Side-chain swaps in an antibody Fv against an HxlR family regulator

A protein surface that mixes charged and nonpolar side chains poses a chemical problem: a binder must cover the nonpolar parts without stripping water from polar groups it cannot pair. Here that surface is a largely helical face, with adjoining strand and loop residues, of an HxlR family transcriptional regulator from Bacteroidota. Every structure described, and every gain, loss or tie, is a computational estimate and has not been measured.

Target sequence: MENNENCKIELDDIGFVLKVLGGKWKLYILTSLYFEKKRFKQLERDVIGISPKMLIKELKELEAVGIVNRHTINTVPITVEYSLTENGLTLKPILGQMKQWAVQFKQQLKSDNQ

Starting Fv: VH: QVQLQQSGADLVRPGASVKLSCTASGFTITRYYMHWVKQRPEQGLEWIGRIYPFSGNTKYAPKFQDKATLTADTSSNTAYLQLSSLTSEDTAVYYCGRFLPDPSWGQGTTLTVSS VL: DIVMTQSQKLMSTSVGDRVSITCKASQIVSNAVAWYQQKPGQSPKPLIYLASYRNTGVPDRFTGSGSGTDFTLTINNVQSDDLADYFCLQQFDSPLTFGAGTKLELK

A model of the two together, with the target as the first chain:
């Protein structure tokens, strides 16, 4: 059978997920944008502990892979808004499953310590 | 299969305008940025801009802000590049593309501006 | 604007060799770099995206590496079909910018 080739393909797909969504901050940023479009300062407040320099970097990476849309509005001062693209919104059920797994795993840890 | 089919070669006079088309199959253009690129032999590849067809939001390279207009028709799954006030400097091959996550380019449209 | 510099404009090689084509960004671009192959009269063919991921149908002998500012496309076991121009693209910041290209030819 072709089990070795299928495993290699699956590892490549997981690697792609890490390349696109990996790091400390991206899942927090996506979670914040899941609810509504936001300006930079709103994101900075929602993602506790991120520096402005790091937030800029993370947002540029997410835009480069087509998950975040950056919209500049010519006001005084200039207004920039961030939102999930339609492709970015497809991550919503995946984030929900990750959250559900975390809830269940934390509950199991409490049970084992009884 | 992802494909981007561009409109055919065009020969136009200086001062005219032209509208180039790029029709996608195998994906819906509202999910991605759609990009346009100009290629000339001695100038290489130059990014013109991109559109997010879901919202119509655009971004242009400064060099092209007064030359190019990007639009999209989501019902026909087609992106457009309009070039105005054509000069000989606009003679080039023009590509459309979806760049990430899985890049795909159109076949290119040759535009010739000649008197 | 971020300048993408390919210092090697022309490279001569032989079938079976290993060739490394470099691209240097004037500013940090994280991993938002793609590599393209172009033959005369053809549209650019994607090889590598996100610095290191091969596009569908690209042979294993093409590998991409690097992050930040320094990027490399490596072609192992060069074939005669690999005669082409190779260029990089950064997609980290607008305007998106391309390298000037490296022409690969066989001796």
């Amino acid at each position: 059978m072709e089990n070795n080739e299928n495993c290699k393909i699956e590892l490549d797909d997981i690697g792609f997920v890490l390349k696109v969504l990996g790091g400390k901050w991206k899942l927090y940023i996506l979670t914040s944008l899941y609810f509504e479009k936001k300006r930079f300062k709103q994101l900075e407040r929602d993602v506790i502990g991120i520096s402005p320099k790091m937030l800029i970097k993370e947002l540029k990476e997410l835009e480069a892979v087509g998950i975040v849309n950056r919209h500049t509005i010519n006001t005084v001062p200039i207004t920039v808004e961030y939102s999930l693209t339609e492709n970015g919104l497809t991550l919503k059920p995946i984030l929900g499953q990750m959250k559900q797994w975390a809830v269940q795993f934390k509950q199991q840890l409490k049970s084992d310590n009884q | 299969q992802v494909q981007l089919q561009q409109s055919g070669a065009d020969l136009v006079r200086p001062g005219a305008s032209v509208k180039l088309s790029c029709t996608a199959s195998g994906f819906t253009i509202t999910r991605y940025y759609m990009h346009w690129v100009k290629q000339r032999p001695e100038q290489g590849l130059e990014w013109i801009g991109r559109i997010y067809p879901f919202s119509g939001n655009t971004k242009y390279a400064p060099k092209f802000q007064d030359k190019a207009t990007l639009t999209a028709d989501t019902s026909s799954n087609t992106a457009y590049l309009q070039l105005s006030s054509l000069t000989s400097e606009d003679t080039a091959v023009y590509y459309c593309g979806r760049f990430l996550p899985d890049p795909s380019w159109g076949q290119g449209t040759t535009l010739t501006v000649s008197s | 604007d971020i300048v993408m510099t390919q210092s090697q404009k022309l490279m001569s090689t032989s079938v079976g060799d290993r060739v490394s084509i470099t691209c240097k960004a004037s500013q940090i671009v994280s991993n938002a770099v793609a590599w393209y192959q172009q033959k005369p009269g053809q549209s650019p063919k994607p090889l590598i995206y996100l610095a290191s991921y091969r596009n569908t149908g690209v042979p294993d002998r093409f590998t991409g590496s690097g992050s930040g500012t320094d990027f490399t496309l490596t072609i192992n076991n060069v074939q005669s079909d690999d005669l082409a121009d190779y260029f990089c693209l950064q997609q980290f910041d607008s305007p998106l910018t391309f390298g000037a290209g490296t022409k690969l030819e066989l001796k």

The prefixes H: and L: mark the binder's heavy and light chains, and unprefixed residues belong to the target. Numbering is sequential along each chain and follows no antibody scheme. Each design is built on and compared with the parent, the best design up to that point.

The first design swaps H:Asn57 to Tyr in CDR-H2, where the asparagine hydrogen-bonds to His71 and lies against it. Predicted affinity is far lower, and the swap is dropped. No reliable bound structure emerges, so the cause is uncertain, but the ring may lack room beside its present neighbours.

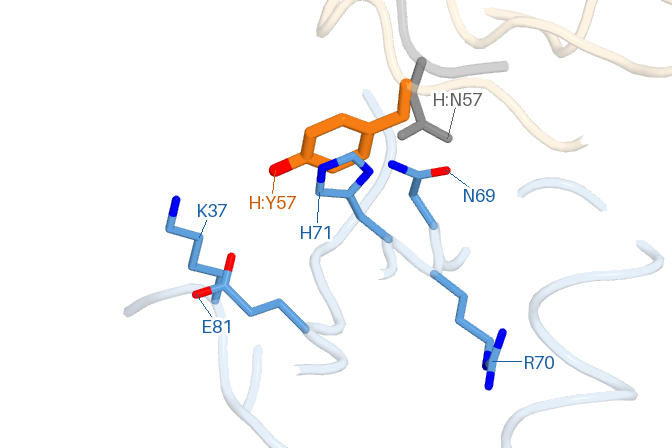
H:Asn57 to Tyr near Asn69, Arg70 and His71, with the old side chain gray, the new one orange and target residues blue. Only one of the repeated predictions is pictured each time, with dashes for its possible hydrogen bonds; the discussion ignores those that don't recur across predictions.

Two CDR-L2 swaps come together, L:Leu50 to Glu and L:Tyr53 to Arg. The leucine rests on Lys19 and bonds to it through the backbone, while the tyrosine covers Phe16 and Lys19 and hydrogen-bonds to the backbone of Gly15 and Phe16. This design is expected to be a much weaker binder and is discarded. Its placement is uncertain, and neither swap can be singled out. Charged groups may be poor cover for a phenyl ring and a lysine's hydrocarbon stem.

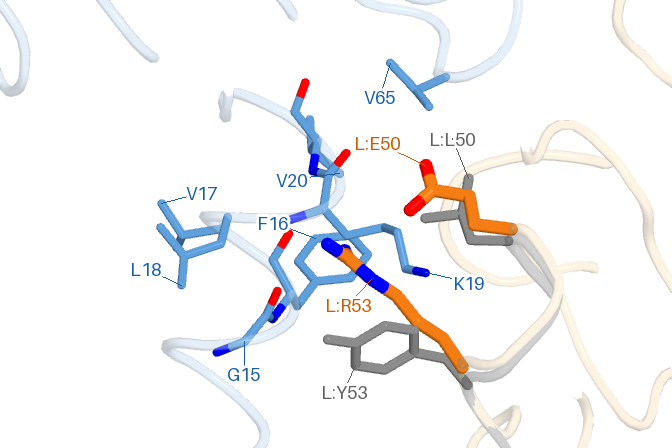
L:Leu50 to Glu and L:Tyr53 to Arg, laid onto the parent's pose near Gly15, Phe16 and Lys19.

In CDR-H1, H:Tyr33 to Phe removes the hydroxyl from a residue that contacts Glu63 and hydrogen-bonds to Glu63 and Asn69. The design is predicted to bind better and becomes the parent. The ring now lies against Glu63, Gly66, Asn69 and Thr85, and H:Lys59 gains a salt bridge to Glu63. Broader packing and the new ion pair probably outweigh the lost hydrogen bonds.

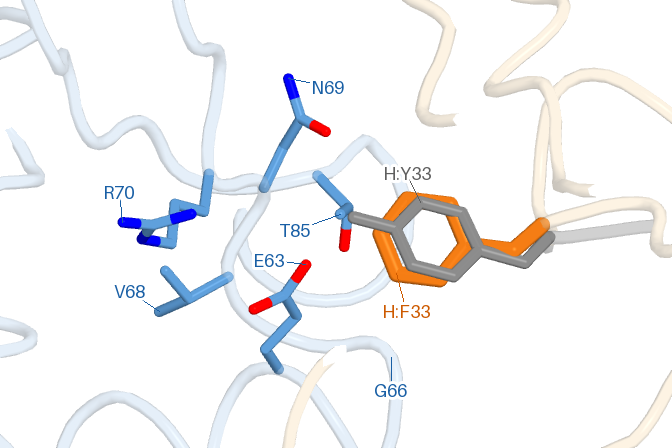
H:Tyr33 to Phe among Glu63, Gly66, Asn69 and Thr85.

The next design combines L:Ala32 to Phe in CDR-L1 with L:Tyr49 to Asn in the framework. The old residues only graze Ala64 and Phe16, respectively. Predicted affinity is about the same, so the parent stays. The phenylalanine reaches Glu61, Ala64 and Val65, the asparagine finds no lasting contact, and L:Ser30 stops packing against Glu61. Gains and losses may cancel.

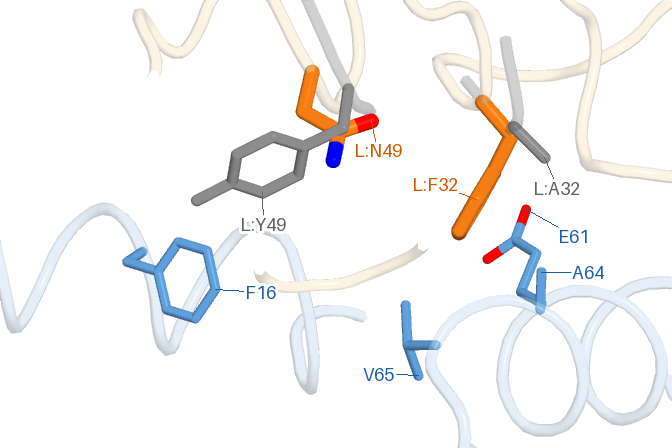
L:Ala32 to Phe and L:Tyr49 to Asn with Phe16, Glu61, Ala64 and Val65.

Also in CDR-L1, L:Asn31 to Phe replaces an amide that just brushes Lys19. The result is predicted to bind more tightly, and the swap is kept. The ring spans Lys19, Glu61 and Val65, while L:Leu50 shifts from Lys19 to Phe16 and H:Phe33 leaves Gly66. The likely benefit is burial of the valine and the hydrocarbon stems of the charged residues.

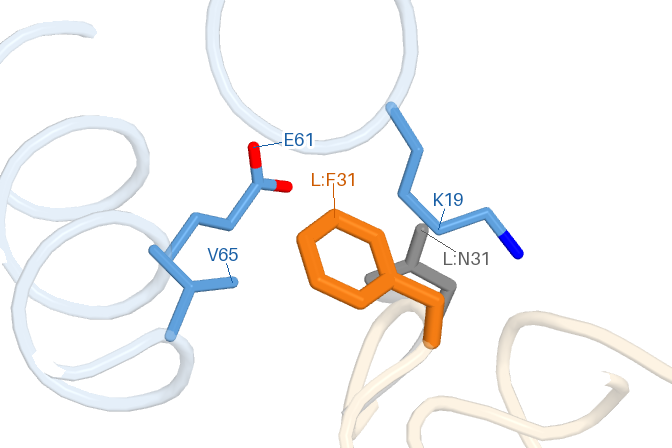
L:Asn31 to Phe beside Lys19, Glu61 and Val65.

H:Tyr52 to Phe alters a CDR-H2 residue that sits on Asn69 and Thr85 and hydrogen-bonds to the Glu86 backbone. This design is predicted to bind far worse and is set aside. It gives no dependable model of the complex, but since only the hydroxyl is removed, the position probably needs a polar group.

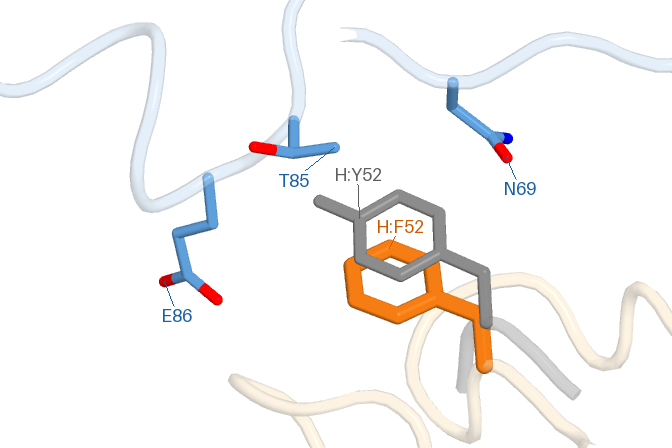
H:Tyr52 to Phe near Asn69, Thr85 and Glu86.

H:Leu100 to Phe in CDR-H3 is paired with L:Phe92 to Asp in CDR-L3. The leucine touches Ala64 and Val65, and the phenylalanine leans on Lys60. Predicted affinity is much lower, and neither swap is retained. The binding mode is unresolved. A ring may crowd the helix at Ala64, or aspartate may lose useful packing and face repulsion from nearby Glu61.

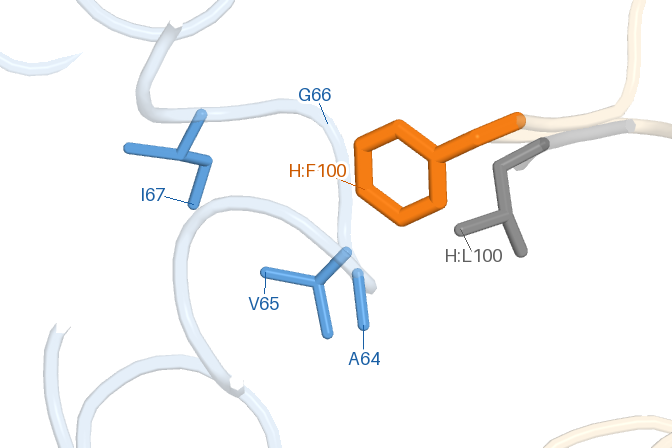
H:Leu100 to Phe, laid onto the parent's pose near Ala64, Val65 and Gly66.

In CDR-H2, H:Phe54 to Asn exchanges a ring lying against Glu86 for an amide. The design is predicted to bind about equally well, leaving the parent in place. The asparagine hydrogen-bonds to Glu86, and H:Arg31 gains a salt bridge to it. These polar contacts appear to make up for the lost packing.

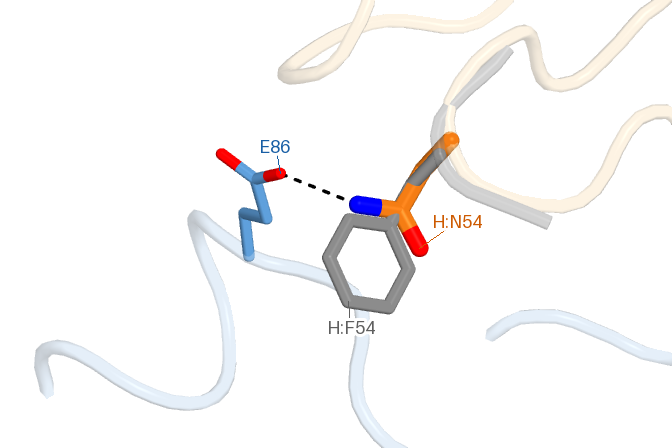
H:Phe54 to Asn next to Glu86.

The following design joins H:Tyr52 to Asp with H:Asn57 to Tyr. In the parent, the tyrosine contacts Asn69, Thr85 and the Glu86 backbone, and the asparagine hydrogen-bonds to Asn69 and His71. It is expected to be a stronger binder, and both swaps carry forward. H:Asp52 hydrogen-bonds to Asn69, and H:Tyr57 lies across Asn69 and His71. H:Thr30 gains a hydrogen bond to Glu86 and H:Arg31 a salt bridge, though the arginine loses its backbone bond to Asn87. H:Phe33 returns to Gly66. Because H:Tyr57 fared badly alone in the starting design, shrinking residue 52 plausibly makes room for it, although other swaps also separate the two backgrounds.

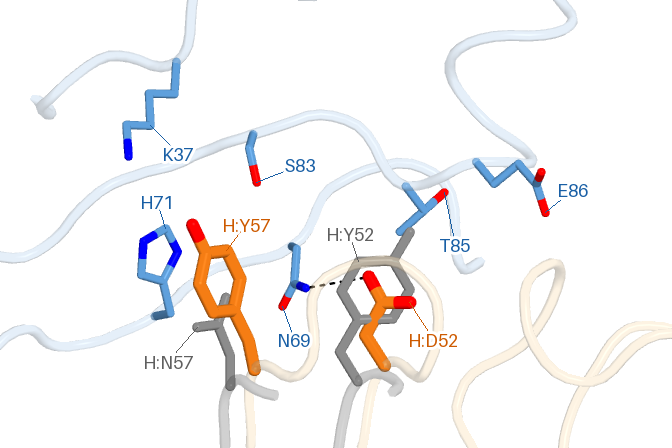
H:Tyr52 to Asp and H:Asn57 to Tyr with Asn69, His71, Thr85 and Glu86.

H:Phe54 to Gln accompanies H:Leu100 to Val. The phenylalanine now covers Thr85, Glu86 and Leu89, and the leucine meets Val65. The pair is predicted to bind more weakly and is dropped. Glutamine touches Glu86 and bonds to its backbone, valine still reaches Val65, and the H:Arg31 salt bridge disappears. Reduced nonpolar cover is a possible cause, but either swap could be responsible.

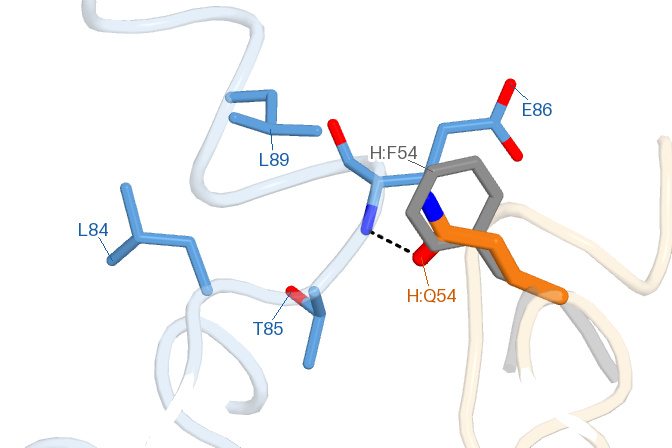
H:Phe54 to Gln near Thr85, Glu86 and Leu89.

H:Tyr57 to Phe takes the hydroxyl off the ring over Asn69 and His71. Predicted affinity is essentially unchanged, and tyrosine stays. Phenylalanine touches the same residues, suggesting that the ring does the work here.

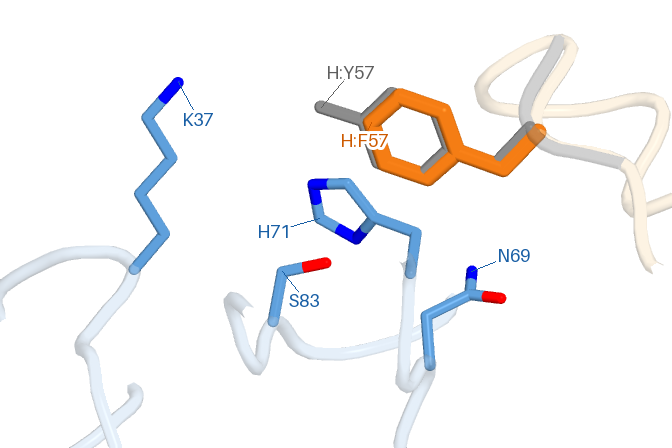
H:Tyr57 to Phe beside Asn69 and His71.

L:Phe31 to Gly deletes the side chain spanning Lys19, Glu61 and Val65. This design is expected to be a weaker binder, so the phenylalanine remains. Glycine holds no steady contact, and H:Arg50 no longer packs against Glu63. As with asparagine, the patch is probably left uncovered.

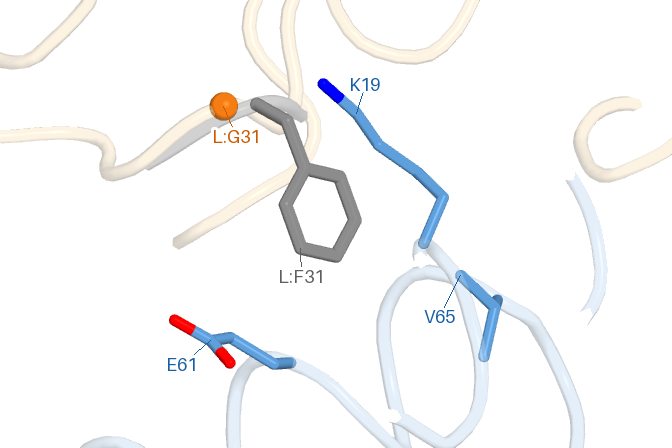
L:Phe31 to Gly with Lys19, Glu61 and Val65.

One residue earlier, L:Ser30 to Tyr enlarges a side chain that nestles against Glu61 and hydrogen-bonds to it. The design is predicted to bind much more weakly and is not pursued. Tyrosine rests on Lys57 instead. L:Ser52, L:Phe92 and L:Asp93 gain contacts, but the H:Arg31 salt bridge goes, as does packing by H:Arg50 and L:Leu50. Such scattered changes suggest that the bulky ring shifts the whole Fv.

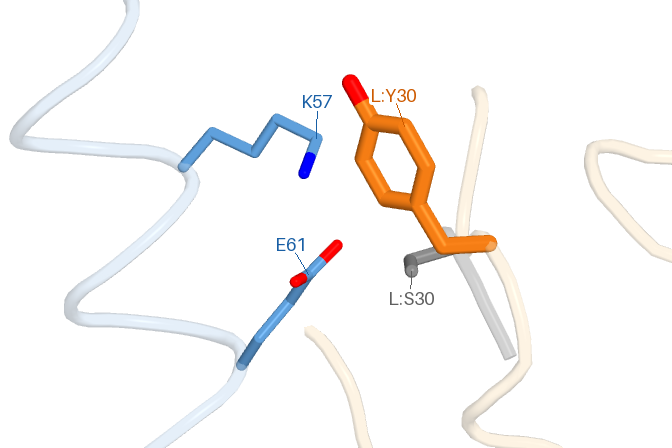
L:Ser30 to Tyr near Lys57 and Glu61.

In CDR-H1, H:Arg31 to Tyr replaces a residue that lies along Glu86 and forms a salt bridge with it. Predicted affinity is comparable, and the parent is retained. Tyrosine hydrogen-bonds to Glu86 and touches Glu86, Asn87 and Thr90, while L:Leu50 loses Val65. The wider contact seems to compensate for the missing charge.

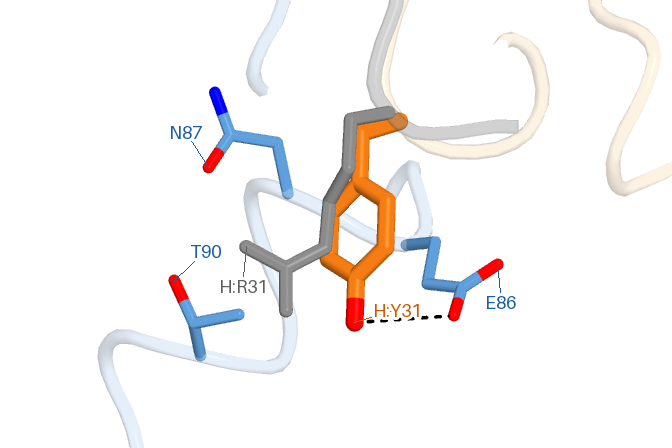
H:Arg31 to Tyr with Glu86, Asn87 and Thr90.

H:Asp52 to Asn neutralises the side chain that contacts and hydrogen-bonds to Asn69. This design is predicted to bind worse, and aspartate is kept. The hydrogen bond survives, but packing against Asn69 is lost, along with the H:Arg31 salt bridge and the contact of H:Phe54 with Thr85. The carboxylate may help organise these loops, though the contacts do not show how.

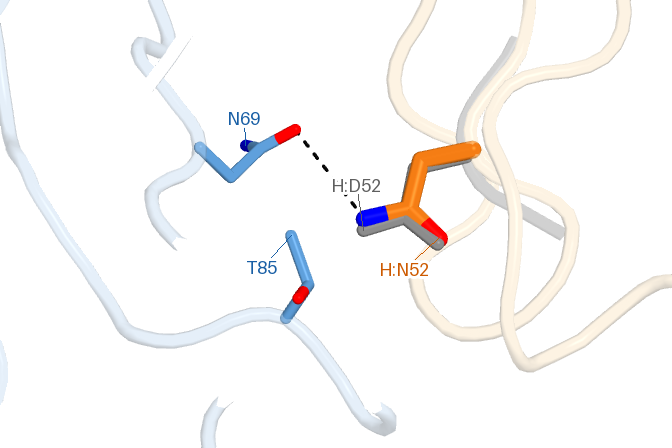
H:Asp52 to Asn near Asn69 and Thr85.

The best design overall carries H:Tyr33 to Phe, H:Tyr52 to Asp, H:Asn57 to Tyr and L:Asn31 to Phe. Its interface is confidently modelled, and its predicted affinity is far higher than that of the starting Fv.

Final Fv: VH: QVQLQQSGADLVRPGASVKLSCTASGFTITRYFMHWVKQRPEQGLEWIGRIDPFSGYTKYAPKFQDKATLTADTSSNTAYLQLSSLTSEDTAVYYCGRFLPDPSWGQGTTLTVSS VL: DIVMTQSQKLMSTSVGDRVSITCKASQIVSFAVAWYQQKPGQSPKPLIYLASYRNTGVPDRFTGSGSGTDFTLTINNVQSDDLADYFCLQQFDSPLTFGAGTKLELK

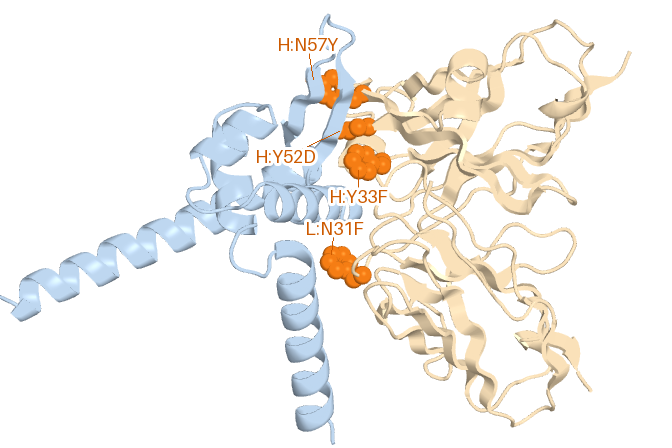
The final complex, with the target pale blue, the binder pale orange and the side chains that differ from the start as orange spheres.

For this target, the predictions favor plain aromatic rings at L:31, over Lys19, Glu61 and Val65, and at H:33, between Glu63 and Thr85. At Asn69 and His71 they favor aspartate at H:52 together with tyrosine or phenylalanine at H:57. Polar partners complete the modelled interface: small L:Ser30 for Glu61, H:Arg50 and H:Lys59 for Glu63, L:Asp93 for Lys60, and H:Thr30 with arginine or tyrosine at H:31 for Glu86. L:Leu50, L:Tyr53, L:Phe92, H:Phe54 and H:Leu100 supply cover that seems worth keeping, although the evidence comes from paired swaps and H:54 tolerated asparagine in an earlier parent. The predictions argue against a bulky ring at L:30, glycine at L:31, charges at both L:50 and L:53, phenylalanine or asparagine at H:52 in the settings tried, and tyrosines at H:52 and H:57 together.